Interviewer: What is the target, and where does the binder sit on it?

Designer: It is a response regulatory domain-containing protein from the Parcubacteria group, possibly just one domain of it. The site is mostly helical and mixes acidic and hydrophobic side chains. A computational model judges predicted interfaces here, so neither the structures nor the changes in binding are measured.

Interviewer: The target sequence is: MSQKKILIIEDSADLADSLEDMLIFKGYHAIKASTGIAGLKIAPQEKPDLILLDLKLPDIDGYEVLRKLRMDDWGRTARVLVLTASDTTDVVPTDLDLPTEDILHKSHWGIENLAARIEGELLTKDKLK

The starting design, an 82-residue minibinder, is: MEEEERALEELREILRPYGVDPEPLGKKFFYRLLPDANLEAIEAFRREFRAVAEVYGIPPEARRRARRVILREAGRAYRRSQ

Computed backbone of the complex, before any changes:
């Protein structure tokens, strides 16, 4: 029985642990990376069904993580949801082809709402393939 | 039932070095999450498990391993009850 795998790239231990716990309870396999560089190493190895990517990371900008991910053959089509602490008008780099609905503002999304969004995203991915 | 027994054996292996009886601990937490499958229940579990782990001196890695087993089993039992 195949279990959906989610990679969480987030440097806040409290947030990452809370997401991990909820996802495990819901039946998912959760993997954490606390830096962008660690996330970039883990992603092509584990090939998660979904990546949650925080923009604010201690080592590199989250948008740069996404750029580097898209350079990898597997990563070109990897499903990514972006988390941001800003609930304002941060400019999304135009070169990333990142839909606004895939940018989630932490102030508007509780853990339970994030889990529901993840489940919906995984169903959408299955339908496209 | 067989899945619960396997989870208890996993807990036993994780917790044996620290002298913790996994059966009353695991059953307490398996049933705490079932009626309220929400964030509040999970956060309450984390606080209670941390308190127990501190009393017994369970190190962070073993705490994480045990927490994952409990959450996995409680989630499976909850989903089967739906």
């Amino acid at each position: 029985m195949s279990q959906k795998k989610i990679l969480i790239i987030e440097d806040s231990a409290d947030l990452a642990d809370s997401l991990e716990d909820m996802l495990i309870f819901k039946g998912y396999h959760a993997i954490k990376a606390s830096t962008g560089i660690a996330g970039l190493k883990i992603a092509p190895q584990e090939k998660p069904d979904l990546i949650l990517l925080d923009l604010k990371l201690p080592d590199i900008d989250g948008y740069e993580v996404l750029r580097k991910l898209r350079m990898d053959d597997w990563g070109r089509t990897a499903r990514v949801l972006v988390l941001t602490a800003s609930d304002t008008t941060d400019v999304v780099p135009t070169d990333l082809d990142l839909p606004t609905e895939d940018i989630l503002h932490k102030s508007h999304w509780g853990i339970e709402n994030l889990a529901a969004r993840i489940e919906g995203e995984l169903l959408t991915k299955d339908k496209l393939k | 039932m067989e899945e619960e027994e396997r989870a208890l054996e996993e807990l036993r292996e994780i917790l044996r070095p620290y002298g913790v009886d996994p059966e009353p601990l695991g059953k307490k937490f398996f049933y705490r999450l079932l009626p309220d499958a929400n964030l509040e229940a999970i956060e309450a579990f984390r606080r209670e498990f941390r308190a127990v782990a501190e009393v017994y001196g369970i190190p962070p890695e073993a705490r994480r391993r045990a927490r994952r087993v409990i959450l996995r089993e409680a989630g499976r039992a909850y989903r089967r009850s739906q």

How do they meet?

Designer: The binder's Leu33, Ala37, Ile42, Ala74 and Tyr78 surround the target's Phe25. Its Arg46 and Arg67 form salt bridges with target Asp21, and Arg68 forms one with target Glu20. Binder Leu39 rests against the target's Ile111 and Glu112.

Interviewer: What does K27R+L71F do?

Designer: Predicted affinity falls sharply, and the model cannot place the binder reliably. Binder Lys27, in helix 2, has no steady target contact, whereas Leu71, in helix 4, lies against the target's Asp21 and Ile24. A rigid phenyl ring may not fit there, though the edits are not separated.

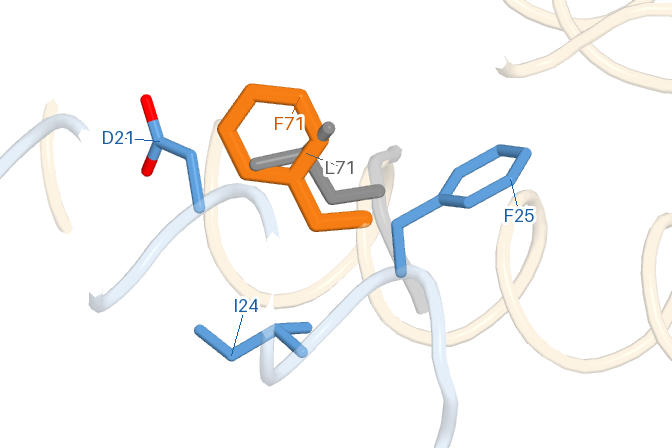
L71F beside target Asp21, Ile24 and Phe25, with the old side chain gray, the new one orange and the target's residues blue. Here and below, any dashes link polar atoms that lie close in one sampled model; the description keeps to bonds found in a majority of the models.

Interviewer: And N38P?

Designer: It scores far below the starting design, with no dependable pose. Asn38, in a binder loop, only grazes the target's Met22 and Glu112, so lost contacts explain little. Proline restricts the backbone and might distort the loop.

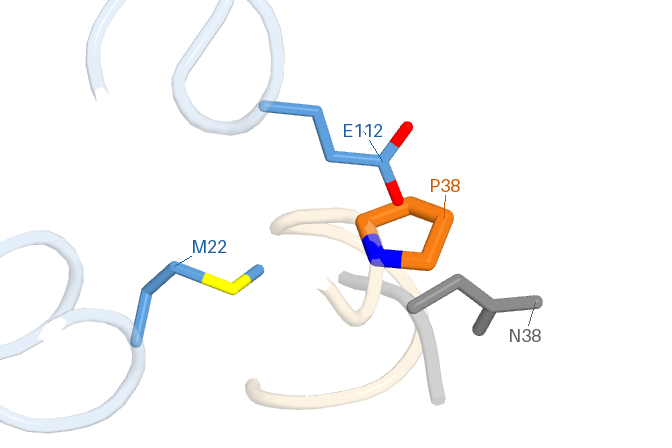
N38P with target Met22 and Glu112.

Interviewer: What about R64S?

Designer: It comes out ahead in the prediction and becomes the running best. Neither arginine nor serine at this helix 4 position touches the target consistently, so the contacts don't explain the gain.

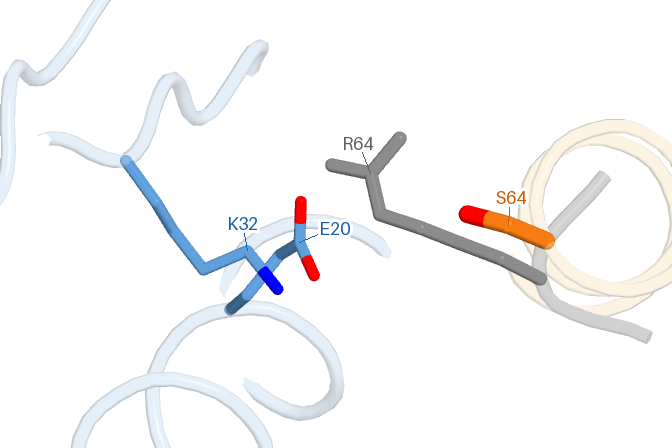
R64S with target Glu20 and Lys32.

Interviewer: How does R67Y+Y78V compare with that?

Designer: It brings a large predicted loss and an uncertain pose. In the running best, Arg67 pairs with the target's Glu20 and Asp21, and Tyr78 lies against target Phe25. The edits remove both a positive charge and an aromatic ring from helix 4, and either could matter.

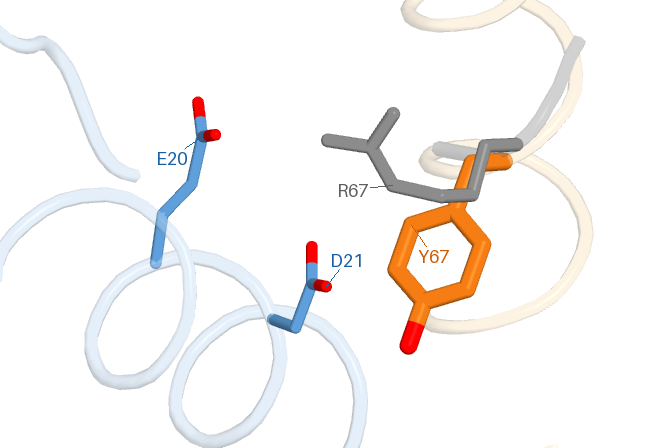
R67Y with target Glu20 and Asp21.

Interviewer: What happens with A37I+R67N?

Designer: Predicted affinity drops steeply, and no trustworthy complex emerges. Asparagine is short and neutral, so it cannot reproduce Arg67's salt bridges. Isoleucine also adds branched bulk where the binder's loop residue Ala37 meets target Phe25. The loss could come from either.

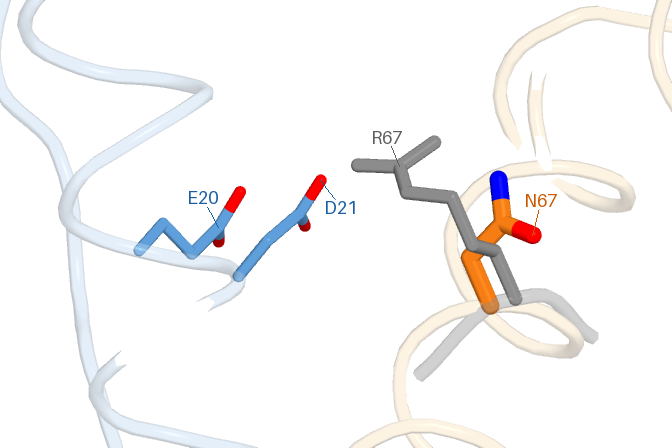
R67N with target Glu20 and Asp21.

Interviewer: And A74G alone?

Designer: It comes out far behind in the prediction, without a settled pose. Ala74, in helix 4, sets its methyl group against the target's Phe25. Glycine removes that group and tends to loosen helices, so both packing and helix stability may suffer.

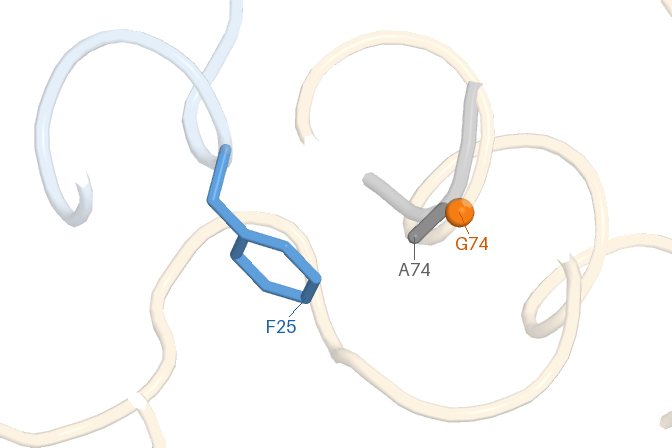
A74G with target Phe25.

Interviewer: What about A74Q?

Designer: It scores far below the running best, again with no reliable placement. Glutamine suits helices but is long and polar, probably an awkward neighbor for the target's Phe25. Taken with glycine, this suggests the position needs a small nonpolar side chain.

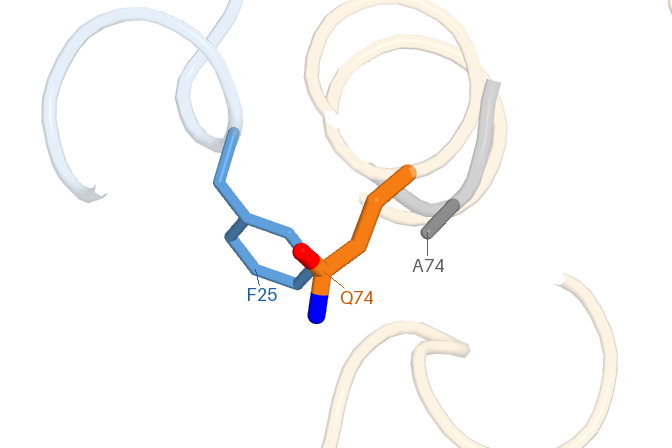
A74Q with target Phe25.

Interviewer: How does A37L+R67K fare?

Designer: The predicted loss is large, and the binder's position is unclear. Lysine keeps the charge facing the target's Glu20 and Asp21, but lacks arginine's broad hydrogen-bonding tip. Leucine may also crowd target Phe25 where Ala37 fits, so this doesn't show that lysine alone is inadequate.

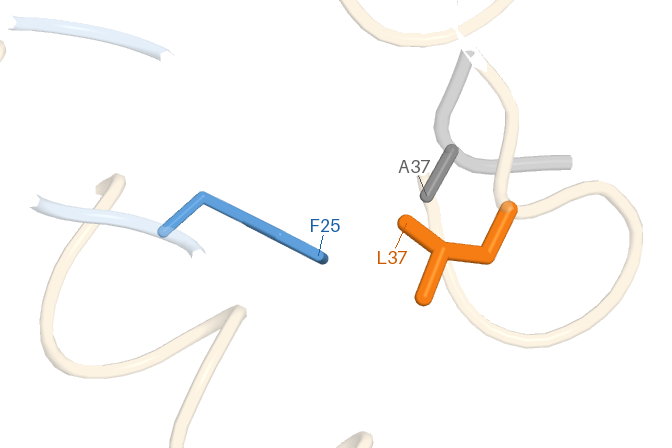
A37L with target Phe25.

Interviewer: What does N38Y+Y78M give?

Designer: Predicted affinity falls. Where Asn38 only brushes target Glu112, Tyr38 lies against the target's Phe25 and Lys26, and Met78 keeps Tyr78's contact with Phe25. However, binder Ala37 and Leu71 lose touch with that ring, and Leu39 loses its backbone hydrogen bond to Glu112. The new packing seems to come at the expense of the old.

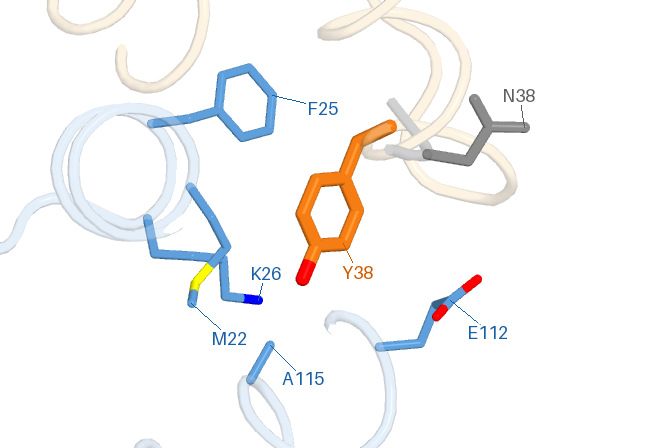
N38Y with target Met22, Phe25, Lys26 and Glu112.

Interviewer: And A37L+R67Y?

Designer: It falls far behind in the prediction, with no convincing pose. This again enlarges binder Ala37 beside target Phe25 while removing Arg67's salt bridges to target Glu20 and Asp21, so their effects remain entangled.

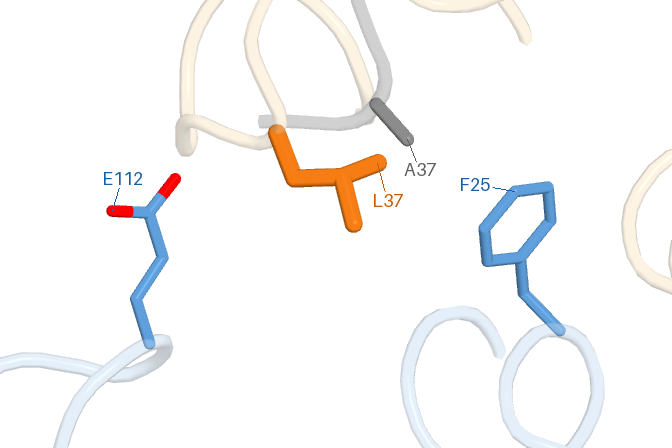
A37L with target Phe25 and Glu112.

Interviewer: What about R50K+R68H?

Designer: Predicted affinity rises, making this the running best, with R64S retained. Position 50, in helix 3, has no steady target contact either way. In helix 4, Arg68 pairs with target Glu20 and touches Ile24, but sits near the target's positive Lys32. His68 hydrogen-bonds to Glu20 and lies against both Glu20 and Ile24. Relief of charge repulsion may help, though neither edit is tested alone.

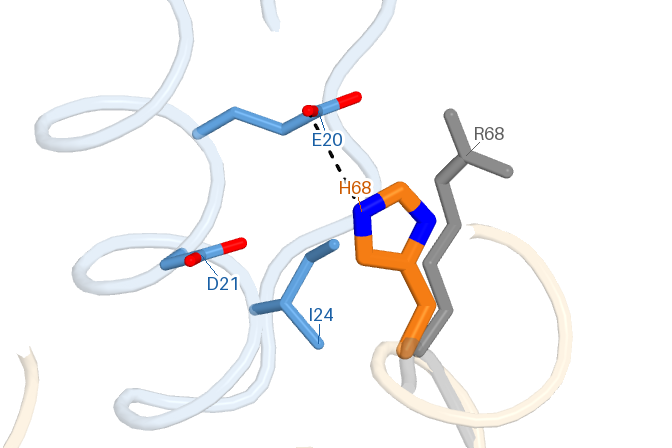
R68H with target Glu20, Asp21 and Ile24.

Interviewer: What does N38P do in this background?

Designer: It scores below the running best, though this time there is a pose to inspect. Asn38 scarcely reaches target Glu112, while Pro38 settles against target Phe25, and binder Ala37 and Leu71 lose their contacts with that ring. As with tyrosine here, the newcomer appears to disturb the existing packing.

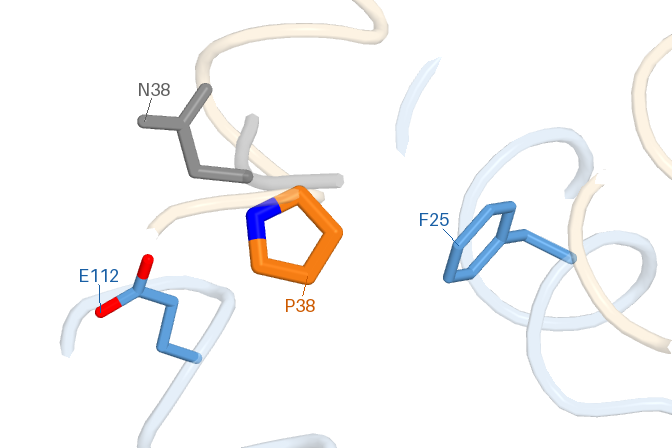
N38P with target Phe25 and Glu112.

Interviewer: And L71F+A74G?

Designer: That is a large predicted loss, leaving the binding arrangement unresolved. In the running best, Leu71 touches the target's Asp21 and Phe25, and Ala74 also meets Phe25. Trimming one neighbor while enlarging the other does not compensate. A74G was already damaging alone, so the phenylalanine's share is unknown.

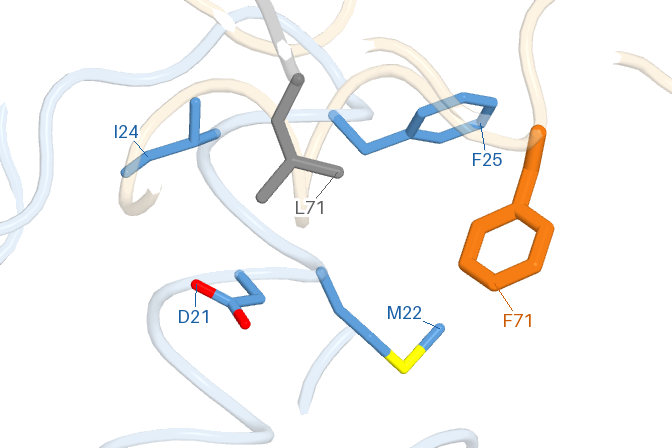
L71F with target Asp21, Met22, Ile24 and Phe25.

Interviewer: How does P35V+L39A do?

Designer: It scores above the running best, and both edits carry forward. Position 35, in helix 2, stays without a steady target contact. In helix 3, Ala39 gives up Leu39's packing against target Met22 and Ile111 but keeps the contact and backbone hydrogen bond with Glu112. Binder Ile42 gains target Asp21, while Leu33 leaves target Phe25. The smaller side chain may let helix 3 settle differently, but replacing the proline could also contribute.

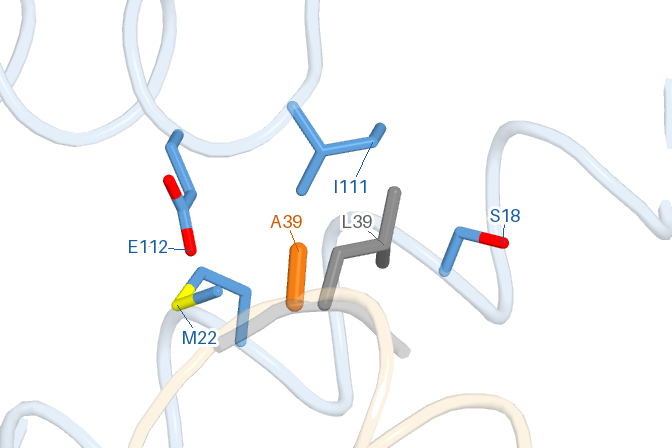
L39A with target Ser18, Met22, Ile111 and Glu112.

Interviewer: What about A74V+Y78E?

Designer: Predicted affinity falls a long way. Ala74 by now only skims the target's Phe25, and Val74 makes fuller contact. But Glu78 hardly reaches the ring that Tyr78 covers, and binder Ile42 loses target Asp21. Trading an aromatic side chain for an acid beside a hydrophobic residue is a plausible cause, although valine's bulk may hurt too.

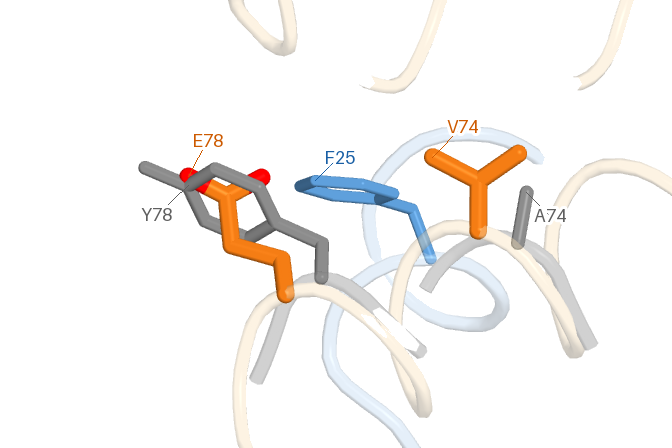
A74V+Y78E with target Phe25.

Interviewer: And F49L+V69A?

Designer: It gives a predicted gain and becomes the running best. Position 49 in helix 3 and position 69 in helix 4 have no steady target contact before or after. The smaller side chains might adjust the binder's own packing, but the interface contacts offer no explanation.

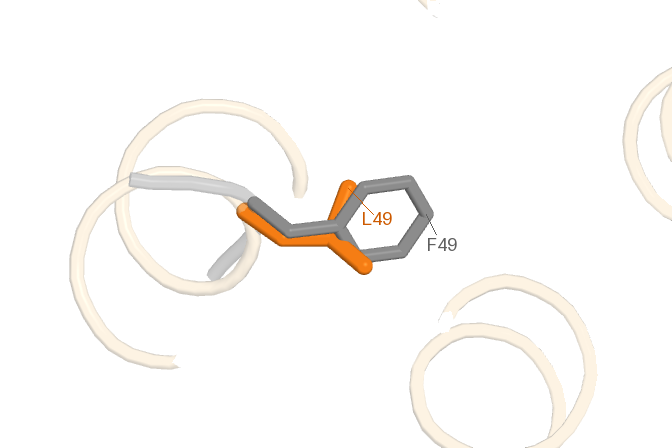
F49L, with no target residue close enough to be drawn.

Interviewer: What does R67Y do by itself?

Designer: It comes out far behind in the prediction. Tyr67 still touches the target's Asp21 and hydrogen-bonds to it, but Arg67's salt bridge is gone. Binder His68 also loses its packing against target Glu20, and Leu71 against target Phe25. With the edit isolated, it appears that a neutral hydrogen bond cannot stand in for arginine's charge pairing here.

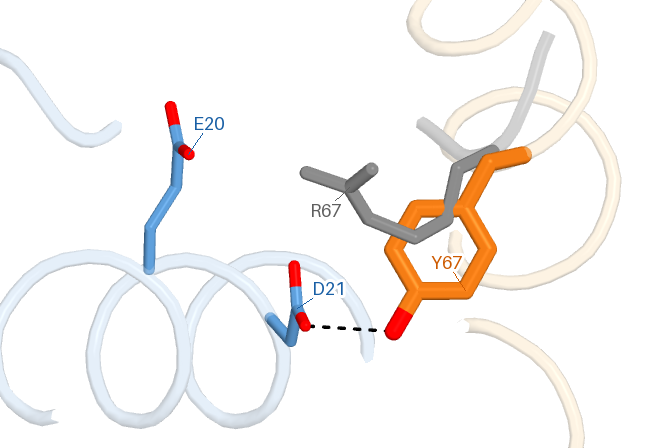
R67Y with target Glu20 and Asp21.

Interviewer: How about A37G+R79N?

Designer: Predicted affinity is essentially unchanged, so neither edit is kept. Gly37 only grazes the target's Phe25 and Glu112, whereas Ala37 rests against Phe25. In helix 4, Asn79 keeps Arg79's hydrogen bond to the backbone of Phe25 but loses the bond and packing with target Lys26. Those contacts seem dispensable, unless the edits offset each other.

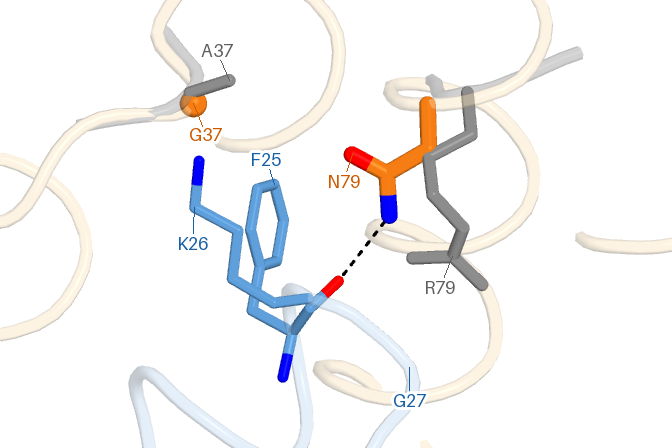
R79N+A37G with target Phe25, Lys26 and Gly27.

Interviewer: Which design is best overall?

Designer: The one carrying P35V+L39A+F49L+R50K+R64S+R68H+V69A. It scores far above the start and has a confidently predicted interface, though whether it really binds is unknown.

Its sequence is: MEEEERALEELREILRPYGVDPEPLGKKFFYRLLVDANAEAIEAFRRELKAVAEVYGIPPEARSRARHAILREAGRAYRRSQ

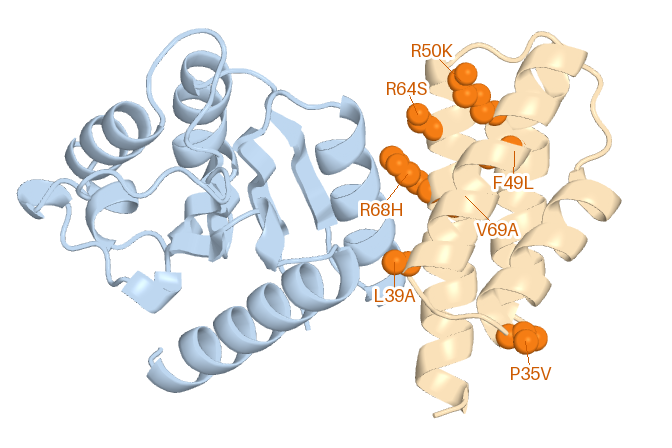
The whole final complex, with the target pale blue, the binder pale orange and the side chains that differ from the start as orange spheres.

Interviewer: What does this target want from a binder?

Designer: The predictions favor a close nonpolar fit around the target's Phe25, supplied by binder Ala37, Ile42, Leu71 and Tyr78, with alanine nearby at position 74. They favor positive charge facing target Asp21, from binder Arg46 and Arg67, with the direct evidence at position 67. Binder Glu43 and Arg46 also hydrogen-bond to target Ser18, though neither is tested.

Around that core, histidine at binder position 68 suits the target's Glu20 and Ile24. Alanine is enough at position 39, which hydrogen-bonds through its backbone to target Glu112 and, in the final design, touches Ile111 again. Position 79 reaches the target's backbone at Phe25 with either arginine or asparagine.

The predictions argue against glycine or glutamine at binder position 74, proline at 38 and tyrosine at 67. Extra bulk at 37 or 71 and replacement of Tyr78 also look risky, though that evidence comes only from combined edits. Positions without target contacts deserve attention too, since some predicted gains arise there.